# Shaping a nanobody against a bacterial methyltransferase

The target is a bacterial 3-demethylubiquinone-9 3-methyltransferase, or possibly one domain of it.

Target sequence: MVRHRSAGGRRVLTPPEYTDAVSLEIRCDTQKELDHYWNRLLAGGGREVQCGWLIDRYGVRWQVTPHMLYDLARGDDPEAARRAFTAMMSMVKLDVATLEAAARGD

Starting nanobody (VHH, 116 residues): QVQLQESGGGLVQAGGSLRLSCAASGNTDGIGSMGWYRQAPGKEREFVAGIYSRYILYADSVKGRFTISRDNAKNTVYLQMNSLKPEDTAVYYCAAQKAGSPEMYWGQGTQVTVSS

Predicted starting complex, target first:
């Protein structure tokens, strides 16, 4: 698994843990950055998948995720993380405001 | 829709181990998350552990003692429970969510009883 972080992050390349499949990740600090990469990666024949996943025109699998999800996963409030991850499961492109509202219990 | 069947519950002494399994059947295409909740008598159901896409999450009370894993080929999730305490006594429920849907599917539960 290969990860890419934008806007103050760094790209990370990680090997597959359990399959031959490889995916790339972009961590975004803002919805604007997330929207930008989402649209750019779909251009020219990409396909939306689910939960922040897409497949670009070359068949490369990408995860475009807001950094706040990683903050929740590493944080000390597992109920907030659970609510946000549950909301994430119902999305295609991830929406930061909706994830934050879910984490708060809204 | 999706049917979930838990197994592996039972009676165990404190400090012991159990492994729960939950198999999904029916229309299982697209299950994106699976996890475990528990409910002790007189208490609200509480989250134990879950796999949400590639993220794994544990409740603080079980972190380090419980391990969740998933066999995607069998649509089965496991909960390995080590160092069990009487406080872990509860009915354990499997839950699943299809990716792209807010709907949660639930199993009927399996009893875990930890004696002191």

The target site has a helical part, including Tyr70, Arg82, Phe85, Met88 and Met89, and strands bearing Glu25, Gln50 and Gln63. The starting binder, our first incumbent (the best design so far), meets it mainly through its CDR2 and CDR3 loops. Each step mutates the incumbent. Numbering runs sequentially along each chain, following no antibody scheme. All structures and binding effects here come from computation, not measurement.

## 1. S33T+Y55K+G100I

Binder Ser33 touches target Met89, Tyr55 rests on target Phe85 and Met88, and Gly100 shares a backbone hydrogen bond with Met89. Given these mutations, the model expects diminished binding, so the incumbent stays. No reliable pose emerges. A charged lysine may suit hydrophobic neighbors poorly, but its effect is not isolated.

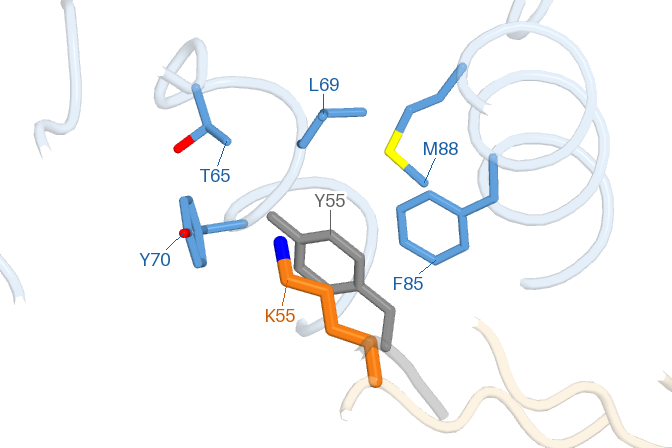
Y55K overlaid on the earlier pose, with the old side chain gray, the new one orange, and target residues including Phe85 and Met88 blue. The close-ups each come from a single predicted structure, whose polar contacts are dashed; the description keeps to bonds found in a majority of the models.

## 2. Y52S

Binder Tyr52, in CDR2, lies against target Phe85 and Met89. The binder carrying Y52S is predicted to underperform the incumbent badly and is dropped. It cannot be placed with confidence. Serine is probably too small and polar to replace a ring covering two hydrophobic side chains.

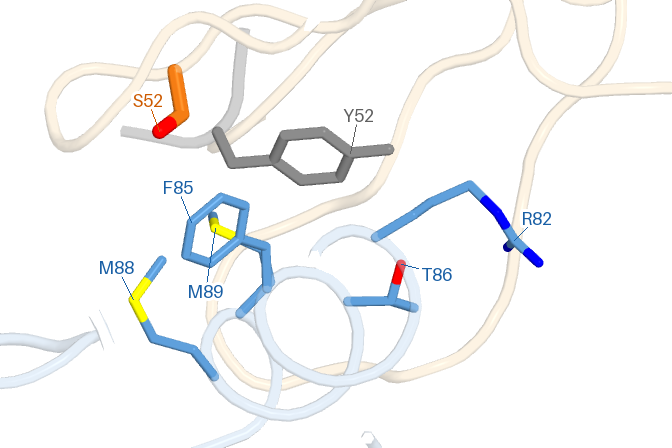
Y52S overlaid on the earlier pose, near target Phe85 and Met89.

## 3. Y55F

This mutation removes only the hydroxyl from binder Tyr55, which contacts target Phe85 and Met88. The variant's predicted affinity rises above the incumbent's, and Y55F is carried forward. Phe55 keeps both contacts and adds target Leu69 and Tyr70. Burying a hydroxyl without a partner is costly, so the plain ring likely settles more easily into this hydrophobic patch.

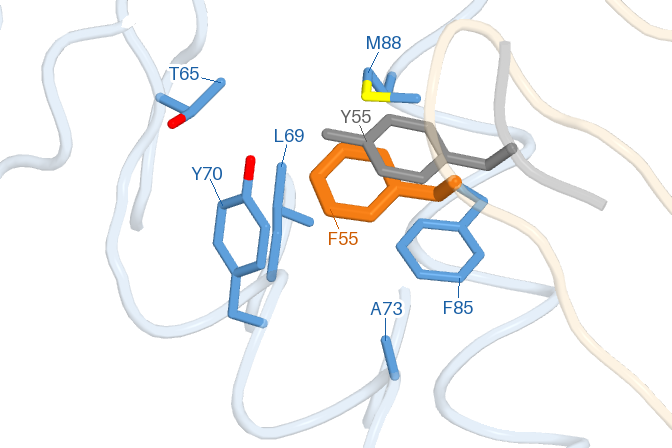
Y55F among target Leu69, Tyr70, Phe85 and Met88.

## 4. Y52L+S53Y+S101N

Binder Tyr52 covers target Phe85 and Met89, Ser53 hydrogen-bonds to target Trp53, and Ser101 in CDR3 grazes target Met89 and Ser90. With these mutations, the model expects weaker binding, and none is kept. Leu52 adds target Met88, Tyr53 meets target Cys51 and Trp53, and Asn101 has no lasting contact. Binder Arg54 trades packing against target Gln63 for a hydrogen bond to Ser23. Either losing one ring or adding the other could be responsible.

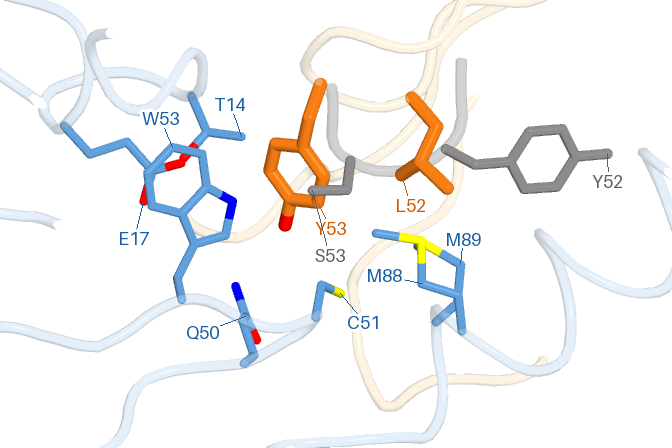
S53Y and Y52L near target Cys51, Trp53, Met88 and Met89.

## 5. Y52F+R54K

Binder Tyr52 sits on target Phe85 and Met89. Nearby Arg54 forms a salt bridge with target Glu25, hydrogen-bonds to Gln63 and touches Trp53. The double mutant is predicted to outperform the incumbent and replaces it. Phe52 retains the ring's contacts, while Lys54 keeps the salt bridge and hydrogen-bonds to target Gln63, Thr65 and Tyr70. Lysine may fit this polar cluster better, though neither mutation can take sole credit.

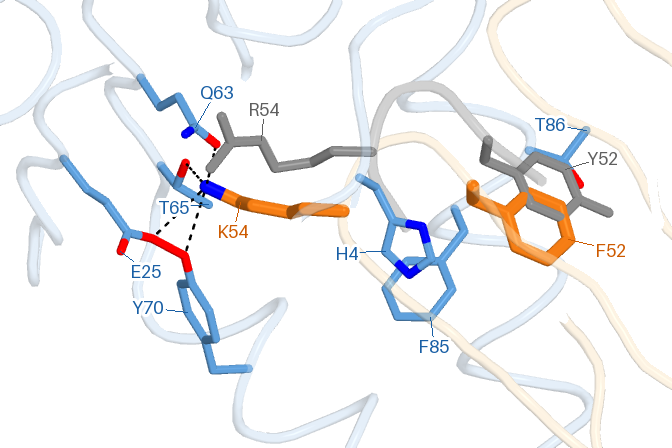
R54K and Y52F with target Glu25, Gln63, Thr65, Tyr70 and Phe85.

## 6. I31V+F52N

Binder Ile31, in CDR1, has no stable contact, while Phe52 touches target Phe85 and Met89. The variant's computed affinity sinks far below the incumbent's, and it is discarded. Val31 stays unengaged and Asn52 keeps the ring's neighbors. Although other packing appears, binder Lys54 loses its salt bridge to target Glu25, its hydrogen bond to Tyr70 and its packing against Thr65. A small polar residue at position 52 may unsettle CDR2.

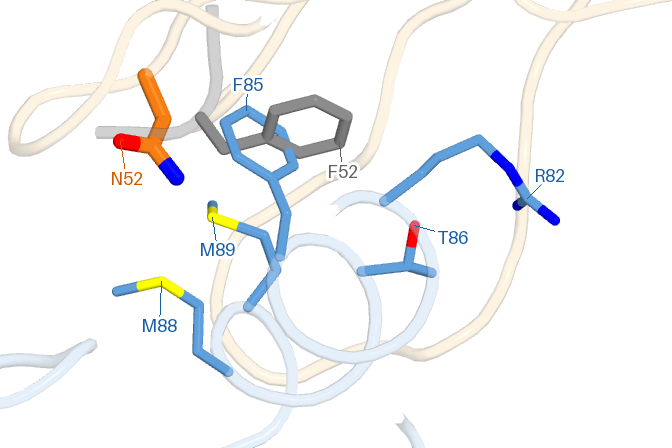
F52N beside target Phe85 and Met89.

## 7. D29L+S53L+G100R

Binder Asp29 makes no lasting contact, Ser53 only brushes target Trp53, Met88 and Met89, and Gly100 bonds to the backbone of Met89. Given these mutations, the model expects improved binding, and all three enter the incumbent. Leu29 remains unengaged, Leu53 lies against target Cys51 and Met89, and Arg100 adds target Gln50 while preserving the backbone bond. Binder Phe52 no longer packs against target Met89, nor Lys54 against target Thr65. The new packing plausibly outweighs these losses, but individual contributions are unknown.

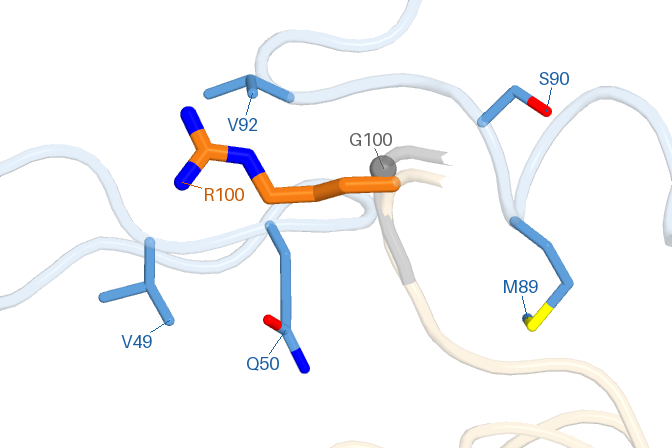
G100R near target Gln50, Met89 and Val92.

## 8. F52Y+K54Q+F55M

Binder Phe52 touches target Phe85, Lys54 engages the polar cluster around target Glu25, and Phe55 nestles among target Leu69, Tyr70, Ala73, Phe85 and Met88. The triple mutant is predicted to trail the incumbent by far and is rejected. Tyr52 regains target Met89, but Gln54 retains only the bond to target Gln63, and Met55 reaches only target Phe85 and Met88. Losing both charge pairing and ring packing is the likely cost.

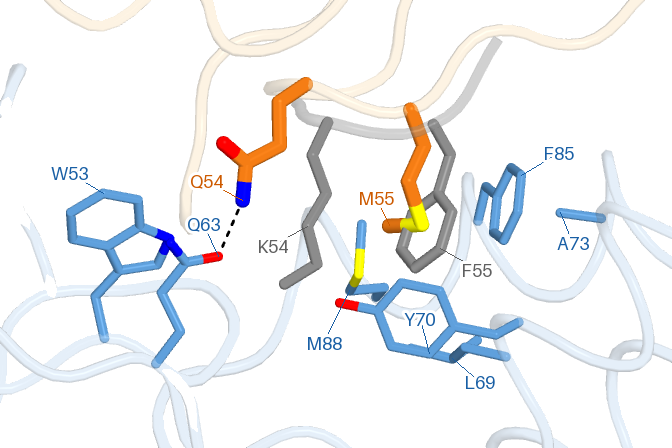
F55M and K54Q with target Gln63, Tyr70, Phe85 and Met88.

## 9. A99I+S101Q

In CDR3, binder Ala99 contacts target Gln50, and Ser101 skims target Met89 and Ser90. The variant's predicted affinity stays about level, so the incumbent remains. Ile99 adds target Cys51, Gln101 finds no steady partner, and contacts appear elsewhere, including a hydrogen bond from binder Tyr37 to target Arg82. Extra contacts need not improve a prediction.

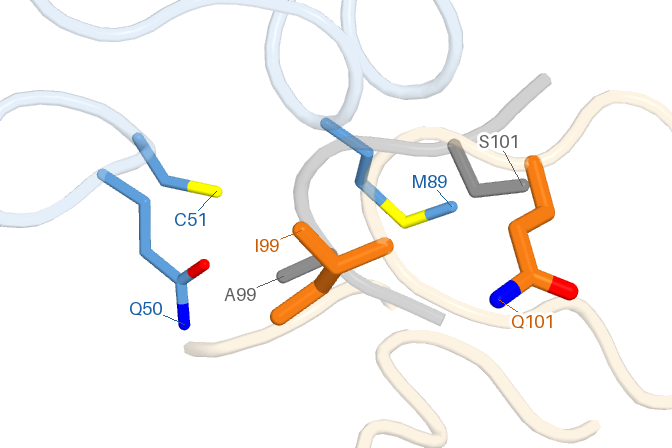
A99I and S101Q near target Gln50, Cys51 and Met89.

## 10. S33P+F52I+Y58G

Binder Ser33 meets target Met89, Phe52 meets target Phe85, and Tyr58 hardly reaches target Pro78. Here the model expects greatly diminished binding, and nothing is kept. The pose is uncertain. Losing the ring at position 52 may matter, while rigid proline and flexible glycine could each disturb the backbone.

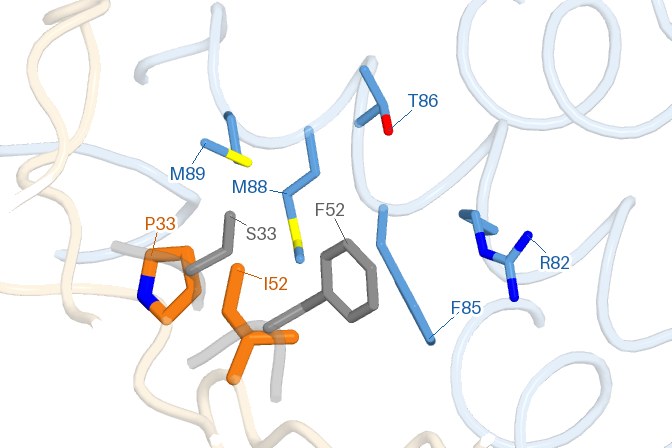
F52I and S33P near target Phe85 and Met89.

## 11. F52Y+F55Y+Q97T

Binder Phe52 and Phe55 cover the hydrophobic patch around target Phe85, and Gln97 in CDR3 touches target Met89. This variant is predicted to underperform the incumbent severely and is set aside. No dependable pose results. Restoring the hydroxyl at position 55 probably contributes, given step 3, but the other mutations may too.

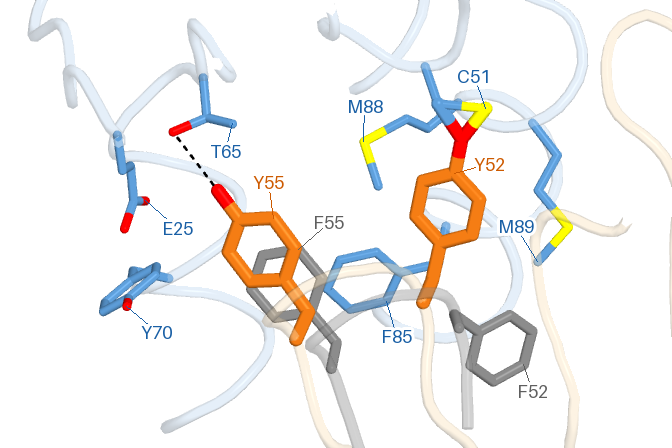
F55Y and F52Y with target Tyr70, Phe85, Met88 and Met89.

## 12. L53Y

Binder Leu53 contacts target Cys51 and Met89. The variant's modelled affinity falls far below the incumbent's, so leucine stays. Tyr53 hydrogen-bonds to target Gln50 and lies against Gln50, Cys51 and Trp53, but leaves Met89. The larger ring seems to fit poorly where leucine links the target's loop and helix.

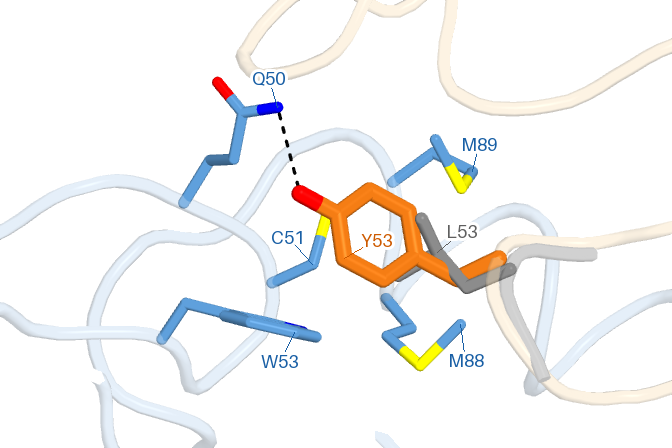
L53Y among target Gln50, Cys51, Trp53 and Met89.

## 13. A99I+E103A

Binder Ala99 touches target Gln50, while Glu103 has no regular partner. Given this pair, the model expects essentially unaltered binding, and the incumbent stands. Ile99 again adds target Cys51, and Ala103 stays free. Together with step 9, this suggests that position 99 tolerates extra hydrophobic bulk without profiting from it.

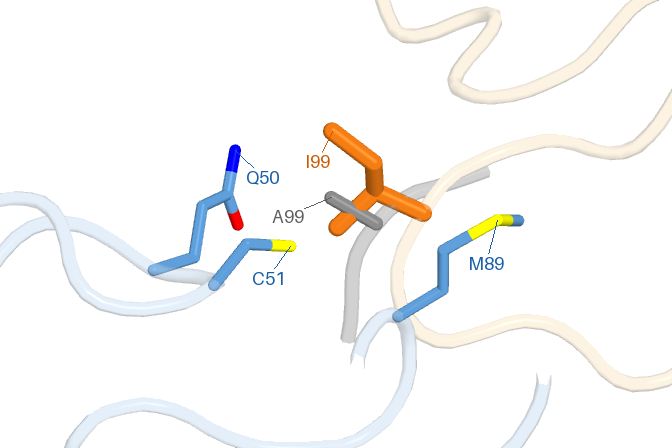
A99I beside target Gln50, Cys51 and Met89.

## 14. S101G+P102F

Binder Ser101 grazes target Met89 and Ser90, and Pro102 just reaches the latter. The double mutant is predicted to fall well short of the incumbent and is dropped. Gly101 has no persistent contact, and Phe102 merely brushes target Trp53. Such faint contacts do not explain the large loss. Adding glycine while removing proline may loosen CDR3.

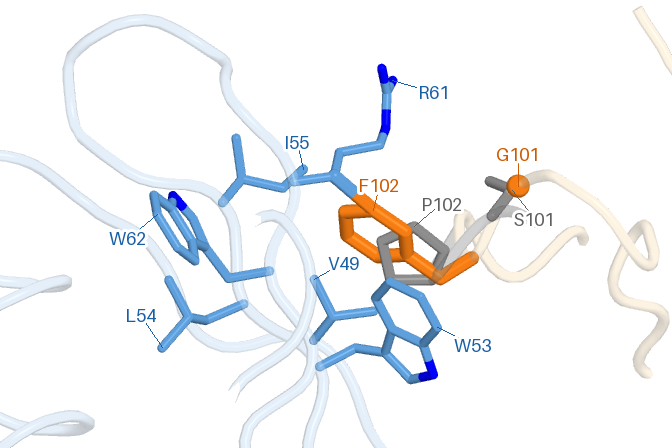
P102F and S101G, with the old binder overlaid on the new pose, near target Val49, Trp53 and Trp62.

## 15. F52H+F55Y+S101V

Binder Phe52 and Phe55 share target Phe85, with Phe55 extending across the surrounding patch, while Ser101 skims target Met89 and Ser90. Predicted affinity sinks far below that of the incumbent, which is retained. The variant cannot be positioned reliably. Making both rings more polar probably suits this hydrophobic surface badly.

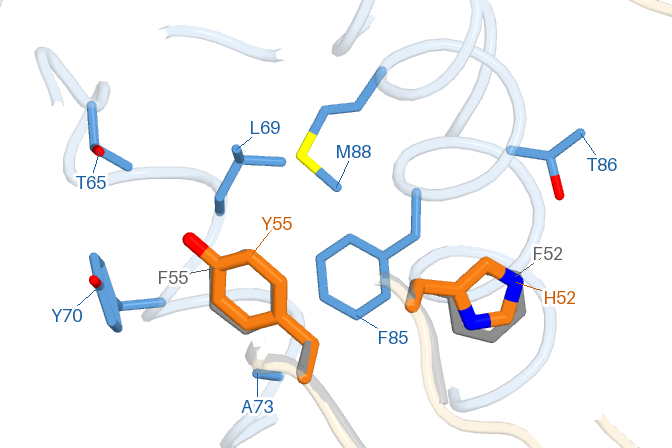
F55Y and F52H near target Leu69, Tyr70, Phe85 and Met88.

## 16. A99D+R100K

Binder Ala99 and Arg100 both touch target Gln50, and Arg100 holds the backbone bond to target Met89. With these mutations, the model expects much weaker binding, and neither is kept. Those contacts survive, Asp99 adds target Cys51 and a hydrogen bond to Gln50, and Lys100 adds target Val92. The contacts leave the result unexplained, although stripping water from aspartate's charge could be costly.

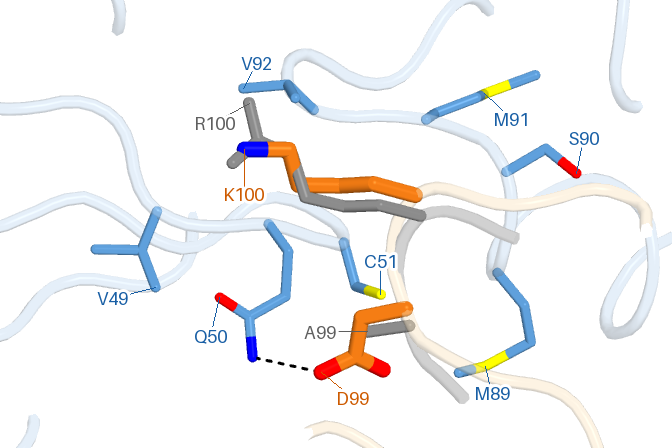
R100K and A99D with target Gln50, Cys51, Met89 and Val92.

## 17. S33T+F52L+S101G

Binder Ser33 rests on target Met89, Phe52 rests on target Phe85, and Ser101 lightly touches target Met89 and Ser90. The binder carrying these mutations is predicted to underperform the incumbent greatly and is discarded. Its pose is unresolved. Leucine may be a poor substitute for a flat ring, consistent with step 4, though neither step isolates it.

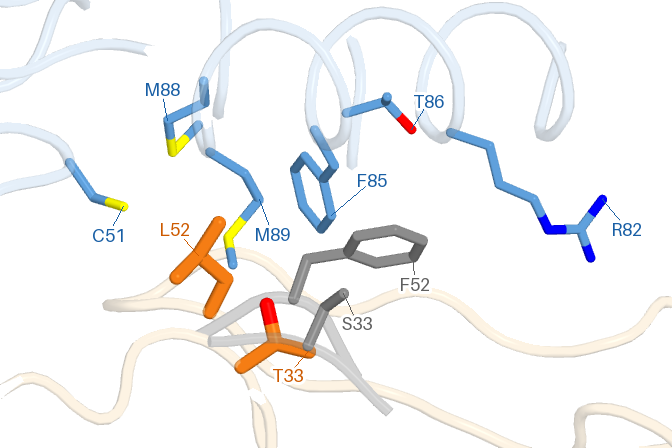
F52L and S33T near target Phe85 and Met89.

## What this target wants

The best design is the incumbent from step 7, carrying D29L+Y52F+S53L+R54K+Y55F+G100R. It is predicted to bind far better than the start, and its modelled interface is confident.

Final sequence: QVQLQESGGGLVQAGGSLRLSCAASGNTLGIGSMGWYRQAPGKEREFVAGIFLKFILYADSVKGRFTISRDNAKNTVYLQMNSLKPEDTAVYYCAAQKARSPEMYWGQGTQVTVSS

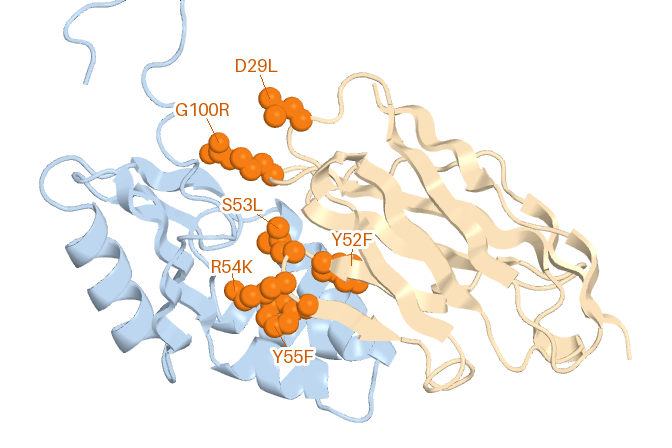
The final complex, with the target pale blue, the binder pale orange, and side chains that differ from the start as orange spheres.

The predictions favor an interface centered on the binder's CDR2. Positions 52 and 55 do best with phenylalanine, the first against target Phe85 and the second among target Leu69, Tyr70, Ala73, Phe85 and Met88. Position 53 suits a medium aliphatic side chain, leucine, spanning target Cys51 and Met89. Position 54 suits a positive charge, with lysine pairing with target Glu25 and hydrogen-bonding to Gln63 and Thr65.

Around this core, binder Arg100 touches target Gln50 and bonds to the backbone of Met89. Binder Tyr37, Phe47 and Leu57 all contact target Arg82, though no step tests them.

The predictions most clearly disfavor serine at binder position 52 and tyrosine at 53 or 55. Combined mutations also caution against other nonaromatic or polar replacements for Phe52, a neutral residue at 54, aspartate at 99 with lysine at 100, and replacing Ser101 and Pro102 together.